Interviewer: What surface does this 66-residue minibinder cover on its target, a bacterial C-methyltransferase domain-containing protein?

The target sequence is: MANVSRLMYSRFQETLHYYHYTKDLLTAYLIKLYQQGEKTINIYGTGQLAEITYYAGIGTPLKLNAIISDDPSKEKFLGQQTISIENFLSQYSNYHNLSNQKIIILSTNNPERLTKEINKYKNISKNIKIINIESVLKTIT

The starting binder is: SRPLTDEERRELRARIAALRRKRDRIERSPAYKAAERRGPGRPSKAGHALFLTRQQIRDAQAELNQ

Predicted complex (target, then binder):
Amino acid sequence: MANVSRLMYSRFQETLHYYHYTKDLLTAYLIKLYQQGEKTINIYGTGQLAEITYYAGIGTPLKLNAIISDDPSKEKFLGQQTISIENFLSQYSNYHNLSNQKIIILSTNNPERLTKEINKYKNISKNIKIINIESVLKTIT
Amino acid sequence: SRPLTDEERRELRARIAALRRKRDRIERSPAYKAAERRGPGRPSKAGHALFLTRQQIRDAQAELNQ
Repeated sequence: MANVSRLMYSRFQETLHYYHYTKDLLTAYLIKLYQQGEKTINIYGTGQLAEITYYAGIGTPLKLNAIISDDPSKEKFLGQQTISIENFLSQYSNYHNLSNQKIIILSTNNPERLTKEINKYKNISKNIKIINIESVLKTIT
Repeated sequence: SRPLTDEERRELRARIAALRRKRDRIERSPAYKAAERRGPGRPSKAGHALFLTRQQIRDAQAELNQ
């Protein structure tokens, strides 16, 4: 009984420690992205890494535009309305003055489904940059 | 958004299984055990990889269960 309570406490402390560590790493990365000239980001996903990425972005001058979710149970995330991949992409594809706009998507999930959907929108796909947050974290740690 | 197809569900289960194997490998690793002995005050590469792997399992399981 004491060993179970100690294990649960230790894992909780480890989780909290790495949550803040991950957030700080991503904040520094996003500041560099802003310094490189980017102004606006979007987040793909609604899991815990998406939450960490959201709060990292709040600590920067970047504007968070959309939270993109494939999960029908996640119509809201962190008090904000989510948008489906399809609806997000179509808003840029359907309007001529938006179709040349550079789009930054921070992917916090496996981007396989996101990539498949992007490929359906050839007129804007070249303007979309996907940044895989897991890959970023591997590189800077 | 739409329900996952049977093929997508199979792929997700395979991904979860692979992530669980990765979690177990990290937990057994000498690098993680050494970091655990030092305590929580300093982040380690192994500890961070374990944290991220656990989050990926949680998120993938939630997706499968929707």

Designer: It covers a mostly helical face. The binder's third helix and the preceding loop lie against an aromatic patch formed by target His17, Tyr18, Tyr19 and Tyr21. That helix continues past target Gln48 and Glu134, while the binder's N-terminus reaches a charged edge near target Asp70 and Arg113. The structures are models, and every effect on binding is predicted rather than measured.

Interviewer: What happens with binder Tyr32 to His and Gln66 to Asn?

Designer: Tyr32 only grazes target Glu14, as Gln66 does target Asp71. The pair is computed to be neutral. Asn66 hydrogen-bonds to target Ser73, but His32 has no lasting partner and binder Ser1 stops resting against target Asp70. These small changes may cancel, and the starting design remains the baseline.

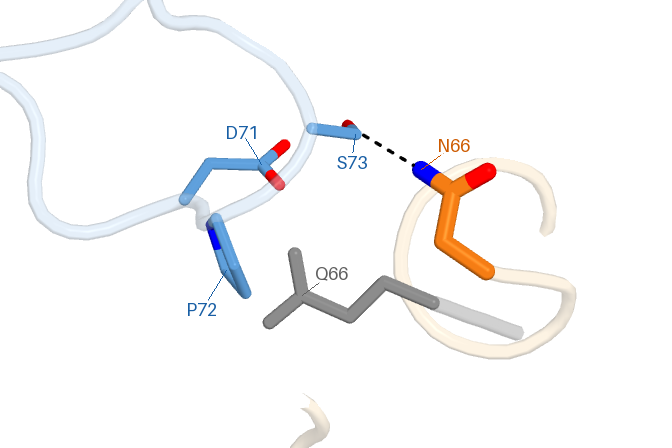
Gln66 to Asn near target Asp71, Pro72 and Ser73, with the old side chain gray, the new one orange and target residues blue. Each close-up shows one of several predicted models, with close polar atoms joined by dashes; a bond that most other predictions lack is treated as absent in the text.

Interviewer: What about binder Arg2 to Ile?

Designer: Arg2 sits near another positive charge, target Arg113. Replacing it makes no computed difference. Ile2 forms a backbone hydrogen bond with Arg113, while binder Ser1 again loses its packing. The repulsion probably costs little.

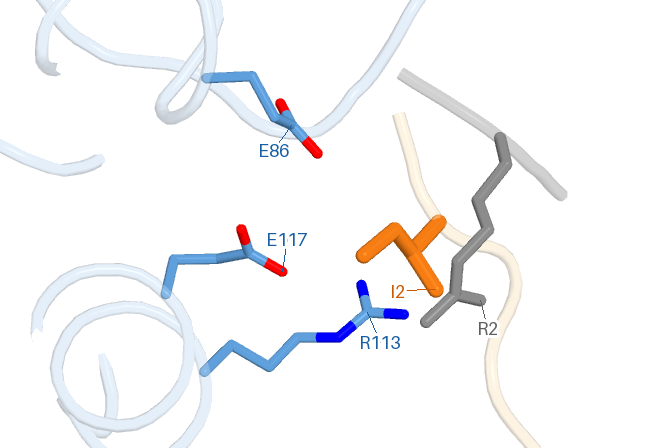
Arg2 to Ile near target Glu86, Arg113 and Glu117.

Interviewer: And Glu36 to Arg, in the binder's second helix?

Designer: Glu36 has no consistent target contact. The charge reversal is computed to be favorable and becomes the baseline. Arg36 forms a salt bridge with target Glu14, although binder Pro43 slips off target Tyr18. The benefit may come from that bridge or simply from removing a negative charge near Glu14.

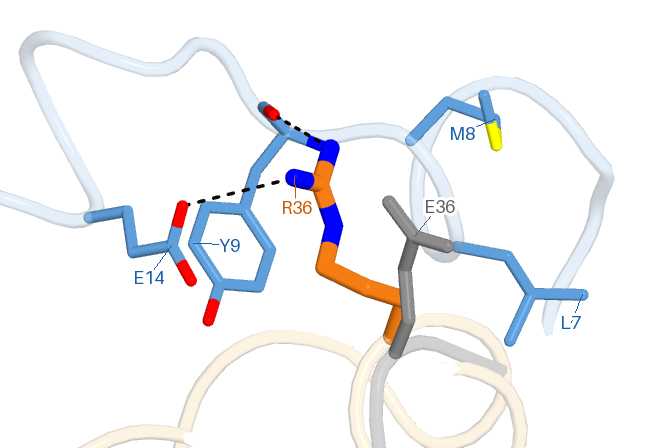
Glu36 to Arg with target Leu7, Met8, Tyr9 and Glu14.

Interviewer: How do binder Arg38 to Glu and Pro43 to Ile fare?

Designer: Arg38 does not engage the target, while the loop residue Pro43 lies against target His17 and Tyr21. This variant is computed to be neutral and is set aside. Glu38 finds no partner, and Ile43 adds contact with target Tyr18, apparently too little to matter.

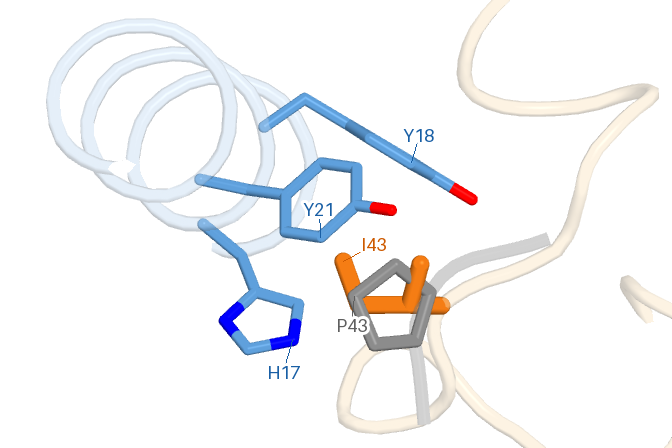
Pro43 to Ile beside target His17, Tyr18 and Tyr21.

Interviewer: What does Glu63 to Asp do in the binder's third helix?

Designer: Glu63 has no regular partner on the target. Shortening it is computed to be neutral, so the baseline stands. Asp63 hydrogen-bonds to target Asn109, but such a bond may do little more than replace one with water.

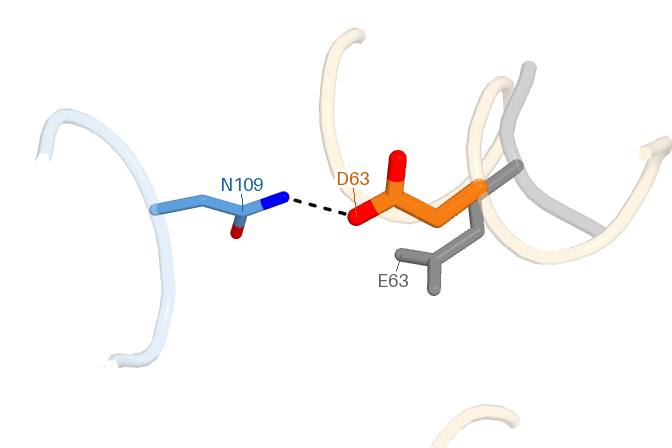
Glu63 to Asp beside target Asn109.

Interviewer: Suppose binder Gln55 to Ile accompanies Glu63 to Asp?

Designer: Gln55 touches and hydrogen-bonds to target Gln48, while Glu63 is unengaged. Together the mutations are computed to be favorable, and both are kept. Ile55 nestles against target Gln48 and Leu49, Asp63 bonds to Asn109, and binder Asp59 gains a hydrogen bond to the Leu49 backbone. Since Asp63 alone is neutral, isoleucine's nonpolar packing is the likely cause, though the two could cooperate.

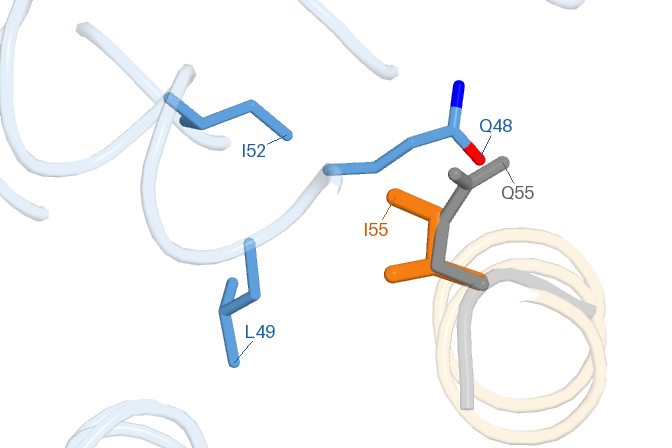
Gln55 to Ile with target Gln48, Leu49 and Ile52.

Interviewer: What about binder Arg36 to Val with Pro43 to Leu?

Designer: In this baseline, Arg36 only brushes target Glu14, and Pro43 contacts target His17, Tyr18 and Tyr21. The computed result is unchanged, so neither is adopted. Val36 has no stable contact, and Leu43 keeps proline's partners. This suggests that losing the glutamate at position 36 matters more than having arginine there.

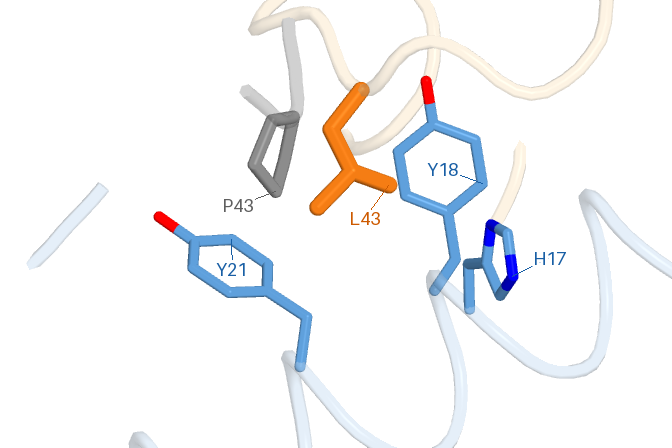
Pro43 to Leu beside target His17, Tyr18 and Tyr21.

Interviewer: And binder Arg37 to Ala?

Designer: Arg37 makes no sustained contact with the target, and trimming it is computed to be neutral. Alanine makes none either, so this position probably lies outside the interface.

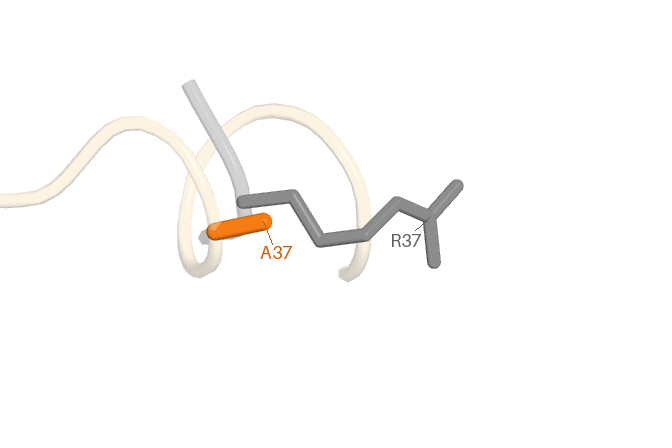
Arg37 to Ala, with no target residue close enough to draw.

Interviewer: What comes of binder Arg15 to Asp and Arg58 to His?

Designer: Arg15 forms a salt bridge with target Glu134, and Arg58 leans on and hydrogen-bonds to target Gln48. The variant is computed to be level with the baseline, which stays. The bridge and hydrogen bond both disappear, though His58 still touches Gln48. Neither polar interaction seems essential.

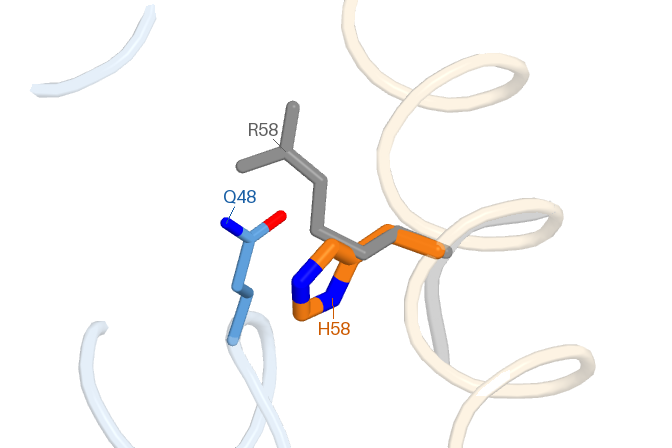
Arg58 to His beside target Gln48.

Interviewer: How about binder Glu27 to Leu and Gln56 to Met?

Designer: Glu27 lacks a target partner, while Gln56 rests against target Glu134. This combination is computed to be favorable and becomes the baseline. Leu27 remains unengaged, and Met56 still meets Glu134. Elsewhere, binder Leu4 settles against target Arg113 and binder Pro40 against target Leu7, while binder Glu8 approaches the similarly charged target Glu117. Binder Pro43 leaves target Tyr21, and binder Ser44 loses a hydrogen bond to target Tyr18. A subtle reseating may be responsible, but the contacts give no clear explanation, and neither mutation can be credited alone.

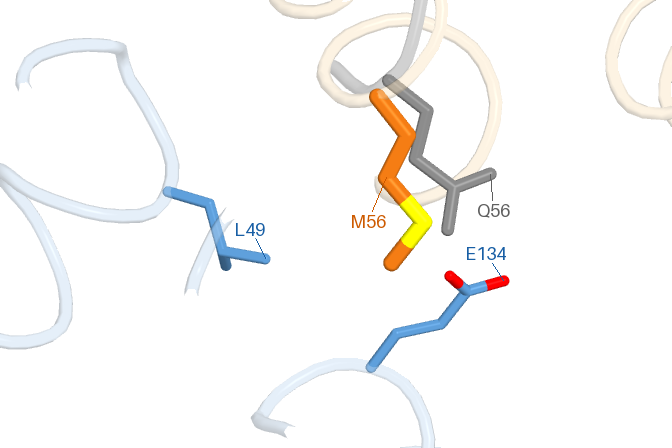
Gln56 to Met with target Leu49 and Glu134.

Interviewer: What does binder Arg2 to Pro do?

Designer: Arg2 now has a salt bridge to target Glu117 and a backbone hydrogen bond to target Arg113, with its charge near both Arg113 and target Lys120. Proline is computed to be neutral and is not kept. The backbone bond survives, binder Ser1 switches its hydrogen bond from target Asp70 to Glu86, and binder Leu4 leaves Arg113. Attractions and repulsions vanish together, plausibly balancing out.

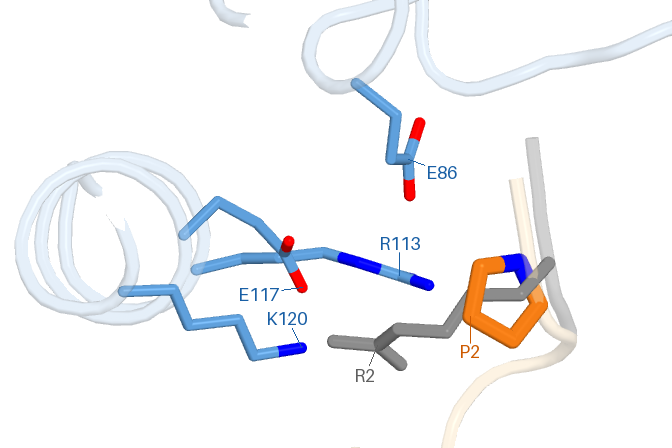
Arg2 to Pro near target Glu86, Arg113, Glu117 and Lys120.

Interviewer: And Arg42 to Asn, in the binder's loop?

Designer: Arg42 just skims target Glu14 and Tyr18. The computed effect is negligible. Asn42 is equally peripheral, which probably explains the tolerance.

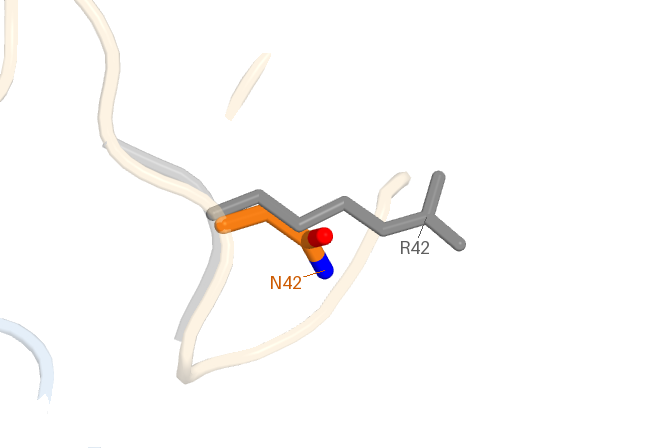
Arg42 to Asn, with no target residue near enough to show.

Interviewer: What about binder Arg58 to Leu?

Designer: Arg58 hydrogen-bonds to target Gln48. This mutation, too, is computed to be neutral. Leu58 holds no lasting contact, further suggesting that the bond is dispensable.

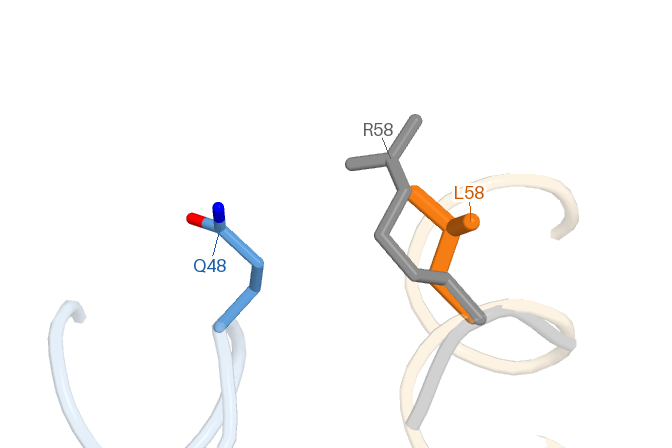
Arg58 to Leu beside target Gln48.

Interviewer: How do binder Leu4 to Asp and Phe51 to Glu fare?

Designer: Leu4 lies against target Arg113, and Phe51 sits among target Thr15, Tyr18, Tyr19 and Ile52. The pair is computed to be unfavorable and is dropped. Glu51 retains only Tyr18. Asp4 forms a salt bridge with Arg113, but binder Ser1 and Arg2 lose their hydrogen bonds to the target. Putting a charge into a largely nonpolar site is a likely cost, although the disturbed N-terminus may contribute.

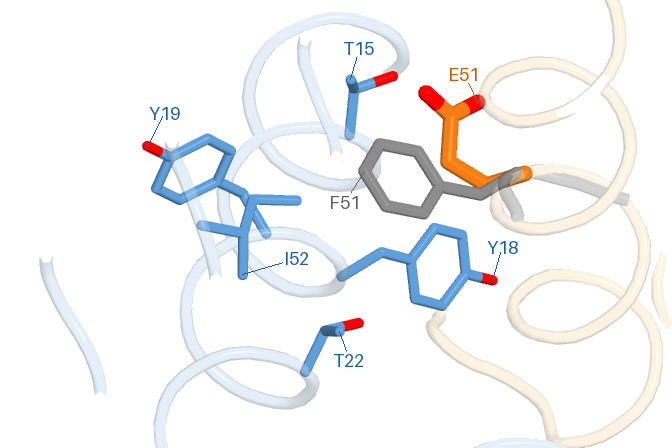
Phe51 to Glu among target Thr15, Tyr18, Tyr19, Thr22 and Ile52.

Interviewer: What happens with binder Phe51 to Tyr and Arg58 to Tyr?

Designer: Phe51 starts in that same site, with Arg58 bonded to target Gln48. The variant is computed to be about equal to the baseline and is not retained. Tyr51 keeps target Thr15, Tyr18 and Tyr19 but loses Ile52, while Tyr58 lies against Gln48. An aromatic ring at position 51 appears to preserve most of the useful packing.

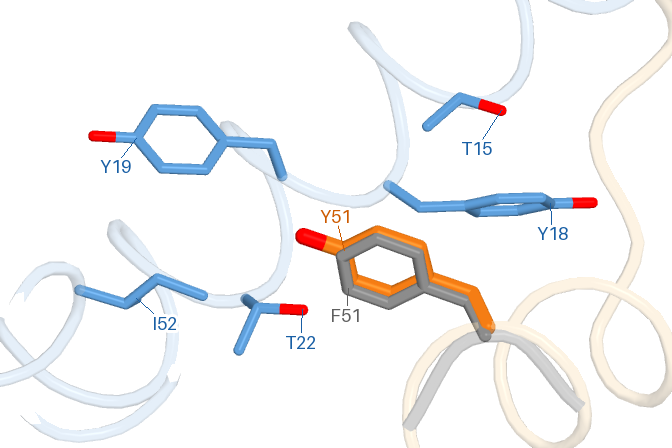
Phe51 to Tyr among target Thr15, Tyr18, Tyr19, Thr22 and Ile52.

Interviewer: And binder Gln66 to Arg?

Designer: Gln66 touches target Asp71. The swap is computed to be neutral, leaving the baseline in place. Arg66 reaches target Asp70 as well but comes near the positive target Arg113. Binder Glu8 gains a salt bridge with Arg113, and binder Asp63 a hydrogen bond to target Asn110. Repulsion and competition from water may offset these additions.

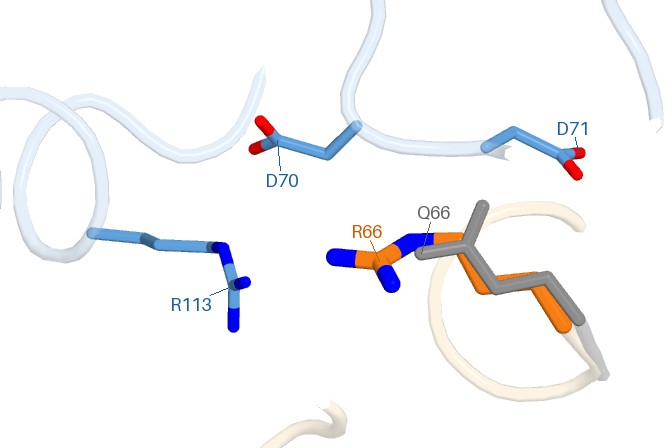
Gln66 to Arg near target Asp70, Asp71 and Arg113.

Interviewer: Which design comes out best overall?

Designer: The one carrying Glu27 to Leu, Glu36 to Arg, Gln55 to Ile, Gln56 to Met and Glu63 to Asp. It is computed to be far more favorable than the start, with a confidently predicted interface.

Its sequence is: SRPLTDEERRELRARIAALRRKRDRILRSPAYKAARRRGPGRPSKAGHALFLTRIMIRDAQADLNQ

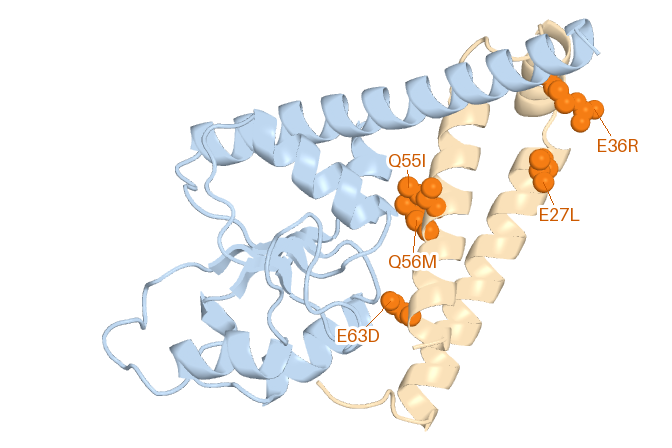
The final complex, with the target pale blue, the binder pale orange and side chains that differ from the start as orange spheres.

Interviewer: So what does this target want from a binder?

Designer: The predictions favor an interface carried by the binder's third helix. They favor an aromatic ring at position 51 against target Tyr18 and Tyr19, and a branched nonpolar residue at 55 against target Gln48 and Leu49. Binder His48 hydrogen-bonds to target Thr22, binder Leu52 meets target Leu137, and binder Asp59 bonds to the target backbone, though no variant tests those positions. Binder Met56 and Leu27 are supported only as a pair, and loop position 43 accepts several nonpolar side chains.

The models argue against an acidic side chain at binder position 36, near target Glu14, and probably against one at 51. Extra hydrogen bonds and charge adjustments at the binder's ends bring little predicted benefit, so the priority is close nonpolar packing along the third helix.